Recognition of a Streptomyces DUF7739 protein by a nanobody

A surface that sets aromatic rings beside charged groups poses two problems at once: the rings favor burial, while the charges need either water or a polar partner. This site on a DUF7739 domain-containing protein from Streptomyces is such a surface, with two adjacent phenylalanines close to glutamates and arginines.

The target sequence is: MGINVSHGEDFFGEERRSATTIANLGAYLRSVLTGDDWSRIQFLFDGAFADEIAVEPARAREIGNILHSAANHPRMKRQWAAEAAVFARAANRAADAGESWTWS

The binder, a nanobody, starts as: QVQLVESGGGLVQAGGSLRLSCAASGITYSIDIMGWYRQAPGKERELVAGIFIDDGYTYYADSVKGRFTISRDNAKNTVYLQMNSLKPEDTAVYYCAARNELNPEIIYWGQGTQVTVSS

Folding the sequences together gives this model.
């Protein structure tokens, strides 16, 4: 099962990962983030998807900053730092466009 | 780095079909999305169809849903656009595009192939 992360109708800006990969990313993010920063993003990783999740542009910017900080954390494994950076840039693209950032 | 070569364009009567091909060469393992854009004279370029290379997840613009089908042959690093029930409105230059997996802001473009649908 794939999870699509997108904004607007920008297919070439879309990211797609398995639910397992999203869960693993979440675990690594949790391991390096402060409890406060984790609490602000955990809803994307808790696995309770009934419907799509839409994130307003300002909140997408905030989440992008948190993901960027995690990607640069000294204890973050290289592979997961790269994944965190991809999603940070995706969140910032949504914020830059003034569009909702959607996980579906 | 990555070169994209389109083929299959041409002149066809309304209601007809064409199949476009786009062959990728170079550092093709870096590509995670391929797709087709089109641009008619005086109009903005628009995305027509796209596909994630790894699992085949597809996208279609509303204007082509049910008429166009994108597909892939990963062994040949090639994607196809089967265009059925063609309309004069489909007349455009069709461009193949590919996205770099690690740097998604990098898009590789083909030179385009003309599709002309006569009424």
């Amino acid at each position: 099962m794939g999870i699509n992360v997108s904004h607007g109708e920008d297919f070439f800006g879309e990211e797609r990962r398995s639910a397992t990969t999203i869960a693993n990313l979440g675990a690594y993010l949790r391991s390096v983030l402060t409890g406060d920063d984790w609490s602000r993003i955990q809803f994307l990783f808790d696995g309770a998807f009934a419907d799509e999740i839409a994130v307003e542009p300002a909140r997408a910017r905030e989440i992008g900053n948190i993901l960027h900080s995690a990607a640069n954390h000294p204890r973050m494994k290289r592979q997961w730092a790269a994944e965190a950076a991809v999603f940070a840039r995706a969140a910032n693209r949504a914020a830059d466009a003034g569009e909702s950032w959607t996980w579906s | 780095q990555v070169q994209l070569v389109e083929s299959g364009g041409g002149l066809v009567q309304a209601g007809g079909s064409l199949r476009l091909s786009c062959a990728a060469s170079g550092i093709t393992y870096s590509i995670d999305i391929m797709g087709w854009y089109r641009q008619a004279p005086g109009k903005e370029r628009e995305l027509v169809a796209g596909i994630f290379i790894d699992d085949g997840y597809t996208y279609y613009a509303d204007s082509v849903k049910g008429r166009f089908t994108i597909s892939r042959d990963n062994a040949k690093n090639t994607v196809y656009l089967q265009m059925n029930s063609l309309k004069p409105e489909d007349t455009a230059v069709y461009y193949c595009a590919a996205r770099n997996e690690l740097n998604p802001e990098i898009i590789y473009w083909g030179q385009g192939t003309q599709v002309t649908v006569s009424s």

All structures and binding outcomes described here are computed predictions, not laboratory measurements. Numbering runs sequentially along each chain, without an antibody scheme.

At the start, binder I33 and L47 lie against both target rings, F11 and F12. Binder F52, Y57 and Y59 also meet the first ring, and Y37, A97 and R99 the second. Salt bridges join binder D55 to target R16 and binder R99 to target E15. Each variant is made from the incumbent, the best design so far, and only one that improves on it is carried forward.

The predicted effect of G35H on binding is strongly detrimental. Binder G35, in CDR1, just grazes target F12, and with histidine there the nanobody cannot be placed reliably. Glycine may leave room that the target ring needs.

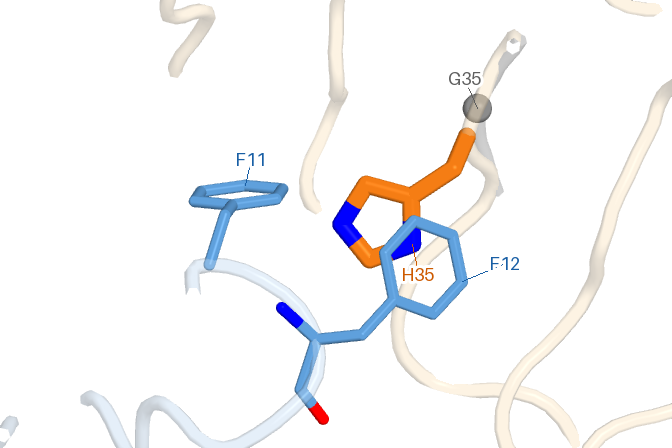
G35H near target F11 and F12, laid onto the incumbent's pose, with the old residue gray, the new orange and target residues blue. In every panel, a dashed line is a polar contact in that particular model; the text goes by what most predictions agree on, which may be fewer bonds.

The combined I33W, G50L and Y59V change seems to hurt predicted binding badly. Binder I33 meets both target rings, while Y59 rests against target F11 and G50 brushes it. The variant has no dependable pose. Crowding and lost aromatic contact are both plausible, but the mutations cannot be judged separately here.

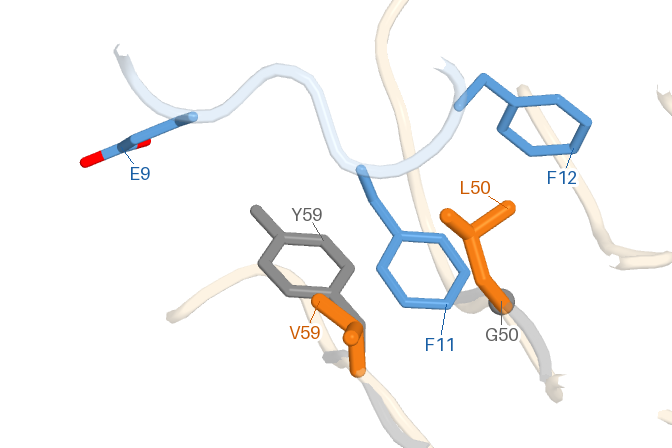
Y59V and G50L on the incumbent's pose, with target E9, F11 and F12.

Consider I51K. It leaves predicted binding about the same. Isoleucine and lysine alike make only glancing contact with target F11, which suggests that this CDR2 side chain contributes little to recognition. The incumbent keeps I51.

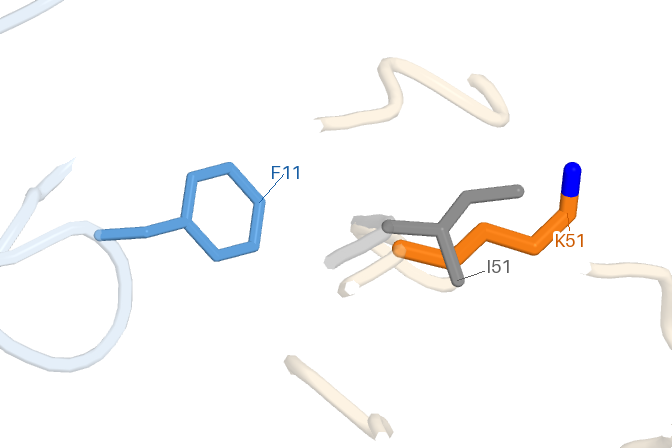
I51K beside target F11.

Together, I33V, I51V and Y57G are likely a large setback in the model. Valine shortens the side chain that spans both target rings. Glycine removes a tyrosine that hydrogen-bonds to target N4 and lies against target N4, F11 and R16. Either loss could explain why no convincing complex emerges, although a part for I51V cannot be excluded.

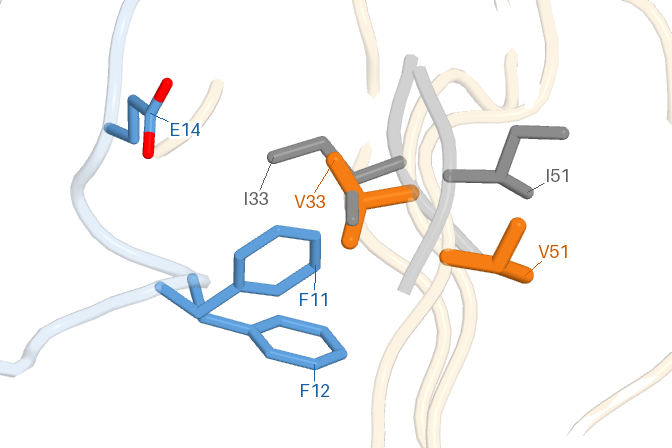
I33V and I51V with target F11, F12 and E14.

Were the binder to take on Y57A, R99G and P104T, the expected result would be a large loss of binding. Besides removing the tyrosine ring, this variant gives up an arginine that touches target F12, hydrogen-bonds to the backbone of target F12 and E14, and pairs with target E15. Binder P104 only skims the surface. The pose becomes uncertain, and the blame cannot be apportioned.

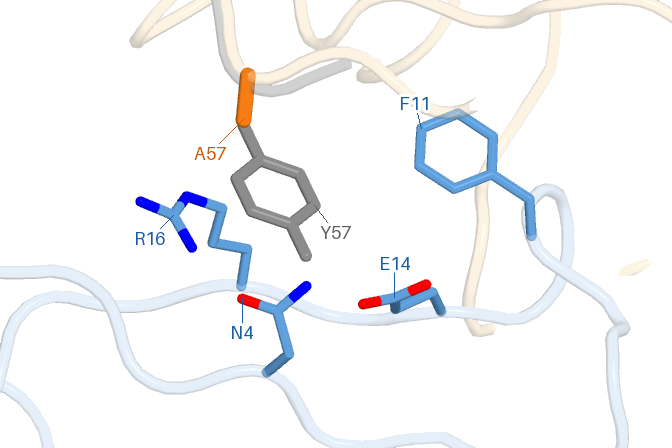
Y57A on the incumbent's pose, with target N4, F11, E14 and R16.

The computed effect of I33S is detrimental. A small polar side chain replaces the hydrocarbon against target F11 and F12, and the binding geometry is no longer well defined. The rings apparently favor a nonpolar neighbor here.

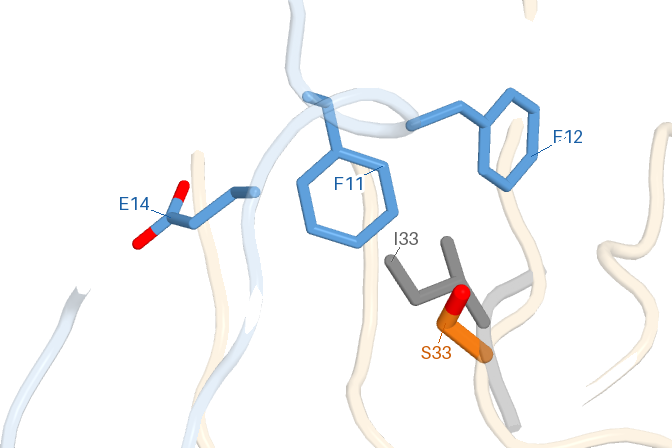
I33S with target F11, F12 and E14.

The Y59H change seems to help predicted binding. Histidine lies against target F11 just as tyrosine does, so the contacts do not explain the gain. The variant carrying H59 becomes the incumbent.

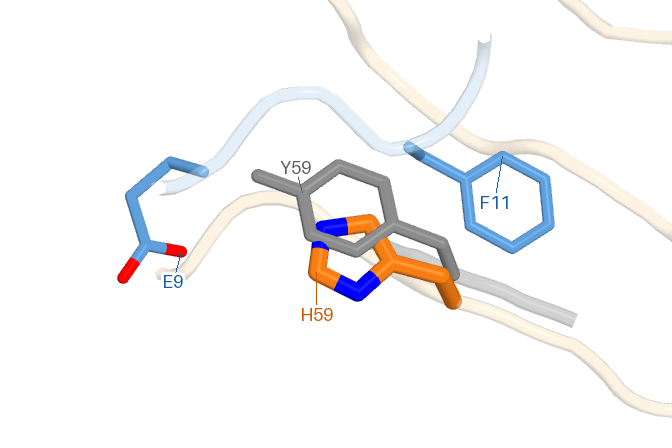
Y59H with target E9 and F11.

Take G35D. It greatly weakens predicted binding. The light touch of glycine on target F12 gives way to a complex that cannot be modelled with confidence. Burying a carboxylate is costly, but since histidine also fares badly, lack of space is the simpler inference.

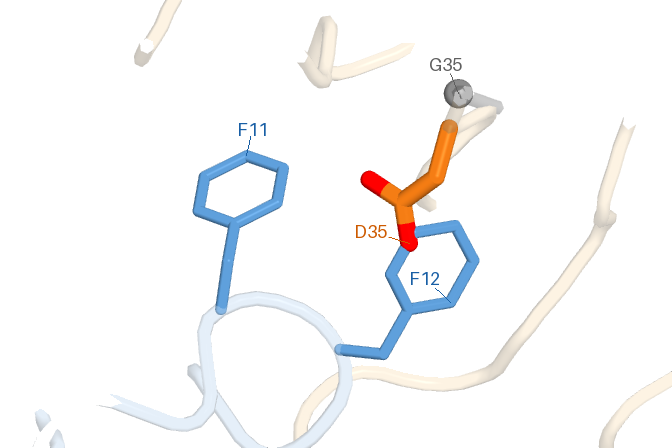
G35D on the incumbent's pose, with target F11 and F12.

R99S is predicted to be a severe setback. Serine is too short to reproduce the arginine's contact with target F12 and its hydrogen bonds to the target backbone, and it has no charge to offer target E15. No reliable pose remains. This single mutation isolates the importance of binder R99, which appears to serve both the aromatic and the polar parts of the site.

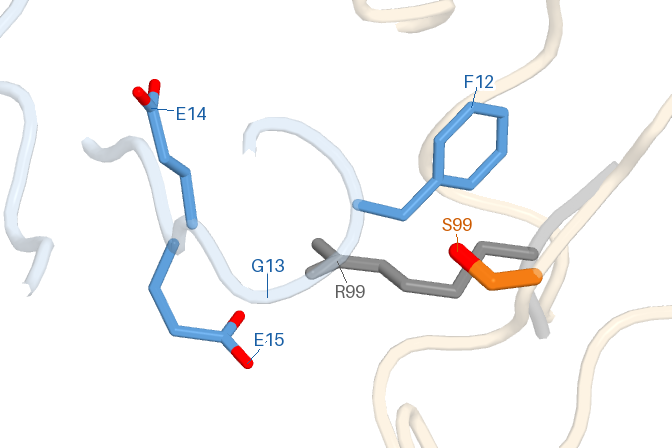
R99S with target F12, G13, E14 and E15.

Were the binder to take on I107V, little change in binding would be expected. Both branched side chains reach target F12 from CDR3, so the extra carbon of isoleucine seems dispensable. The incumbent retains I107.

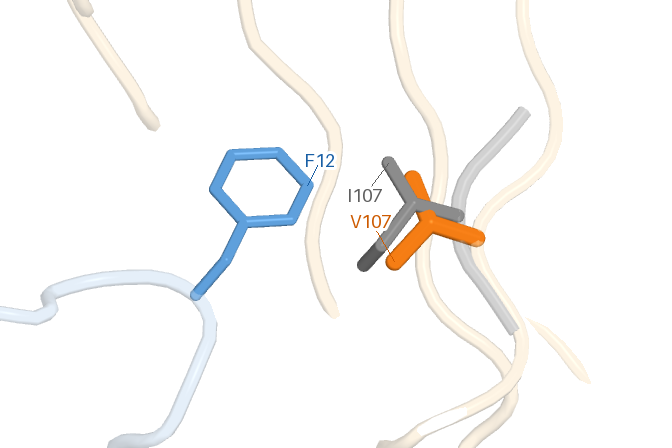
I107V beside target F12.

The modelled effect of A97I is unfavorable. Isoleucine keeps alanine's contact with target F12, but binder Y57 loses its contact with target F11. Added bulk against one ring may shift the fit around the other.

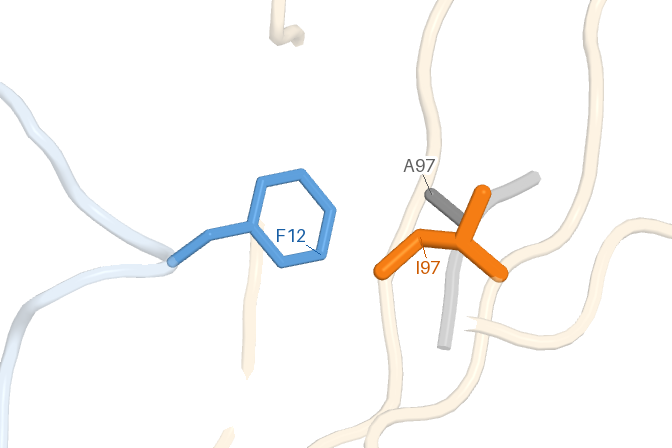
A97I beside target F12.

The G50I change seems to damage predicted binding severely. Glycine lies at the edge of contact with target F11, and isoleucine leaves the nanobody without a credible placement. A branched side chain probably intrudes on the space for that ring, as leucine may in the earlier triple mutation.

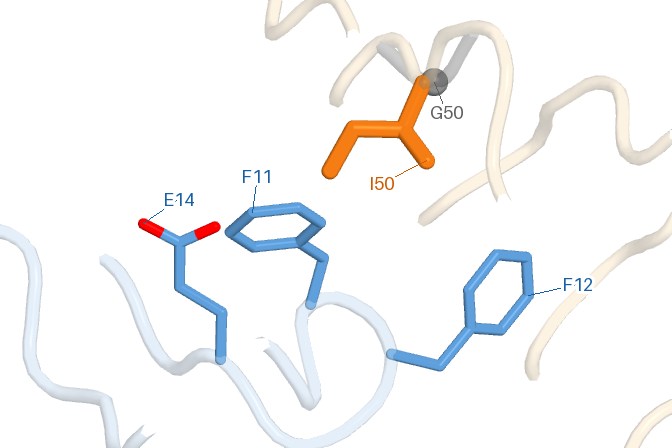
G50I with target F11, F12 and E14.

Now consider E101R. It improves predicted binding. The CDR3 glutamate has no persistent target contact, and the arginine only brushes target V86, but neighboring binder L102 gains a backbone hydrogen bond to target R89. The benefit may be indirect, through the way the loop settles. The new incumbent carries H59 and R101.

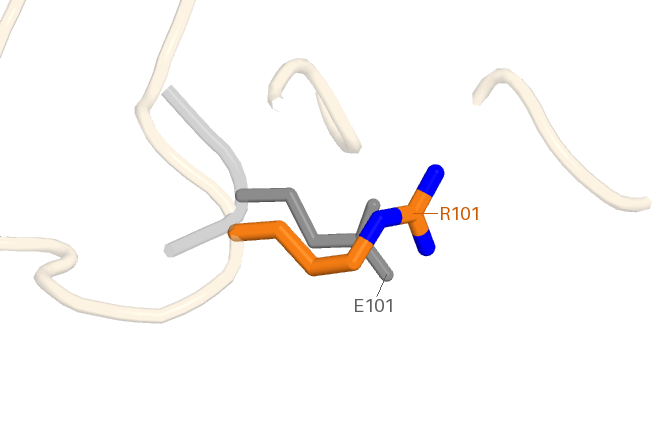
E101R, with no target residue near enough to be drawn.

Together, H59Y, N100T and L102F are likely a large improvement in the model. The restored tyrosine still meets target F11, and binder position 100 has no lasting target contact before or after. Binder F102 keeps the backbone hydrogen bond to target R89 and adds contact with target A82, E83 and V86, a helical surface suited to a broad, flat ring. Binder R101 now forms a salt bridge with target E83 and lies against target R17, despite their like charges. The new contacts point toward F102, but the gain belongs to the three mutations jointly, and all pass into the incumbent.

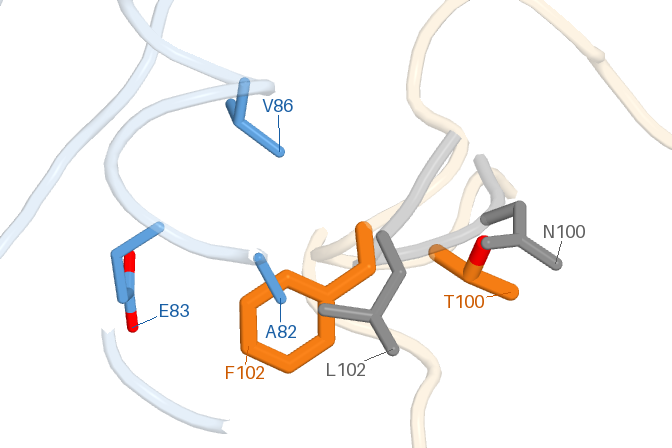
L102F and N100T with target A82, E83 and V86.

Were the binder to take on R99P, a large loss of binding would be expected. Proline can neither donate hydrogen bonds to the backbone of target F12 and E14 nor pair with target E15, and it may distort CDR3. The complex becomes uncertain, suggesting that the added helix contacts cannot stand in for the arginine.

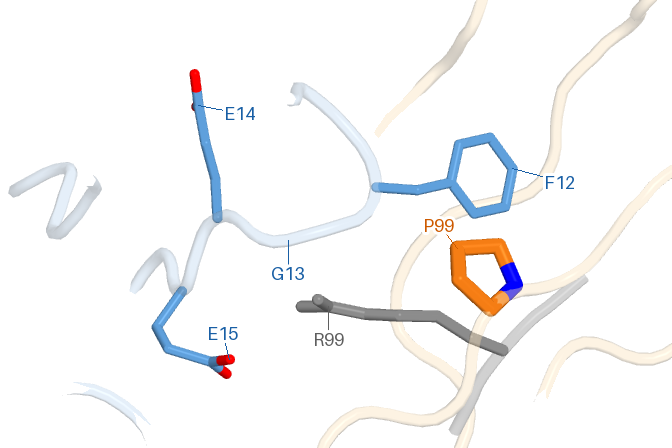
R99P on the incumbent's pose, with target F12, G13, E14 and E15.

The predicted effect of F102G is strongly detrimental. Contact with target A82, E83 and V86 disappears, and the hydrogen bond to target R89 dwindles to a faint touch. Binder R101 and E105 also lose their packing against target R17 and R89, respectively. The ring seems to steady the surrounding loop, while flexible glycine may loosen it.

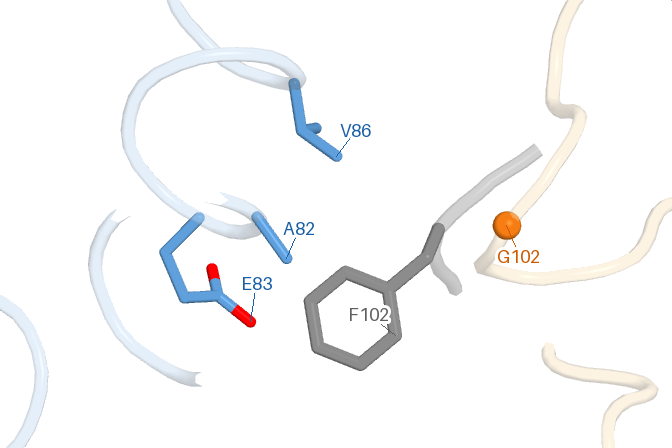
F102G with target A82, E83 and V86.

The G50Y change seems to hurt predicted binding greatly. Where glycine just reaches target F11, tyrosine yields no trustworthy pose. Aromatic and aliphatic replacements both fare badly, so the obstacle is probably size.

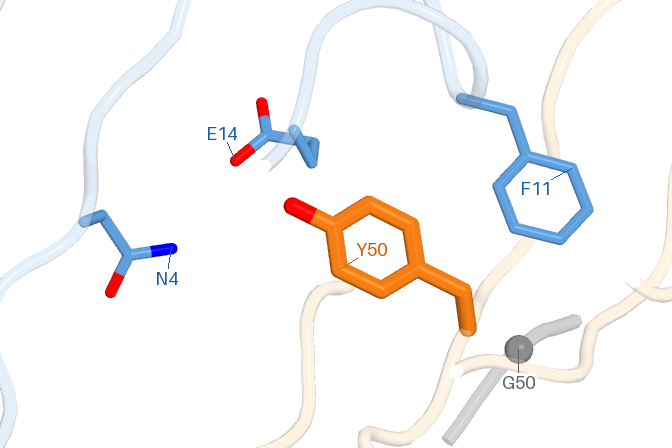
G50Y with target N4, F11 and E14.

The best design overall carries N100T, E101R and L102F, with position 59 back at tyrosine, and is predicted to bind far better than the start. In its confidently modelled interface, both target rings remain surrounded, while binder P104 meets target V86 and binder E105 forms salt bridges with target R89 and R93.

Its sequence is: QVQLVESGGGLVQAGGSLRLSCAASGITYSIDIMGWYRQAPGKERELVAGIFIDDGYTYYADSVKGRFTISRDNAKNTVYLQMNSLKPEDTAVYYCAARTRFNPEIIYWGQGTQVTVSS

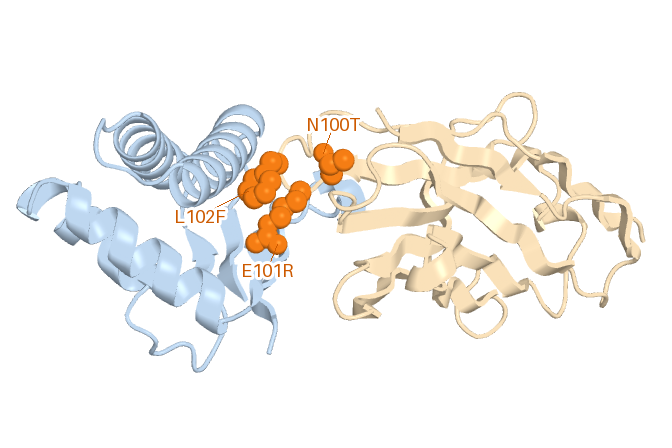
The whole final complex, with the target pale blue, the binder pale orange and side chains that differ from the start as orange spheres.

The predictions favor a binder that encloses target F11 and F12 without crowding them. That means nonpolar or aromatic side chains at binder positions 33, 37, 47, 52, 57 and 107, a histidine or tyrosine ring at 59, glycine at 35 and 50, and a small residue at 97. Of these, 37, 47 and 52 are supported by contacts alone, and 57 is never changed by itself. Arginine at binder position 99 ties this pocket to the target backbone and to target E15.

Along the target helix, the predictions favor phenylalanine at binder position 102, arginine at 101 within reach of target E83 and, judging from contacts, glutamate at 105. The binder changes to avoid are added bulk at 35, 50 or 97, a small polar residue at 33, and loss of the arginine at 99 or the ring at 102.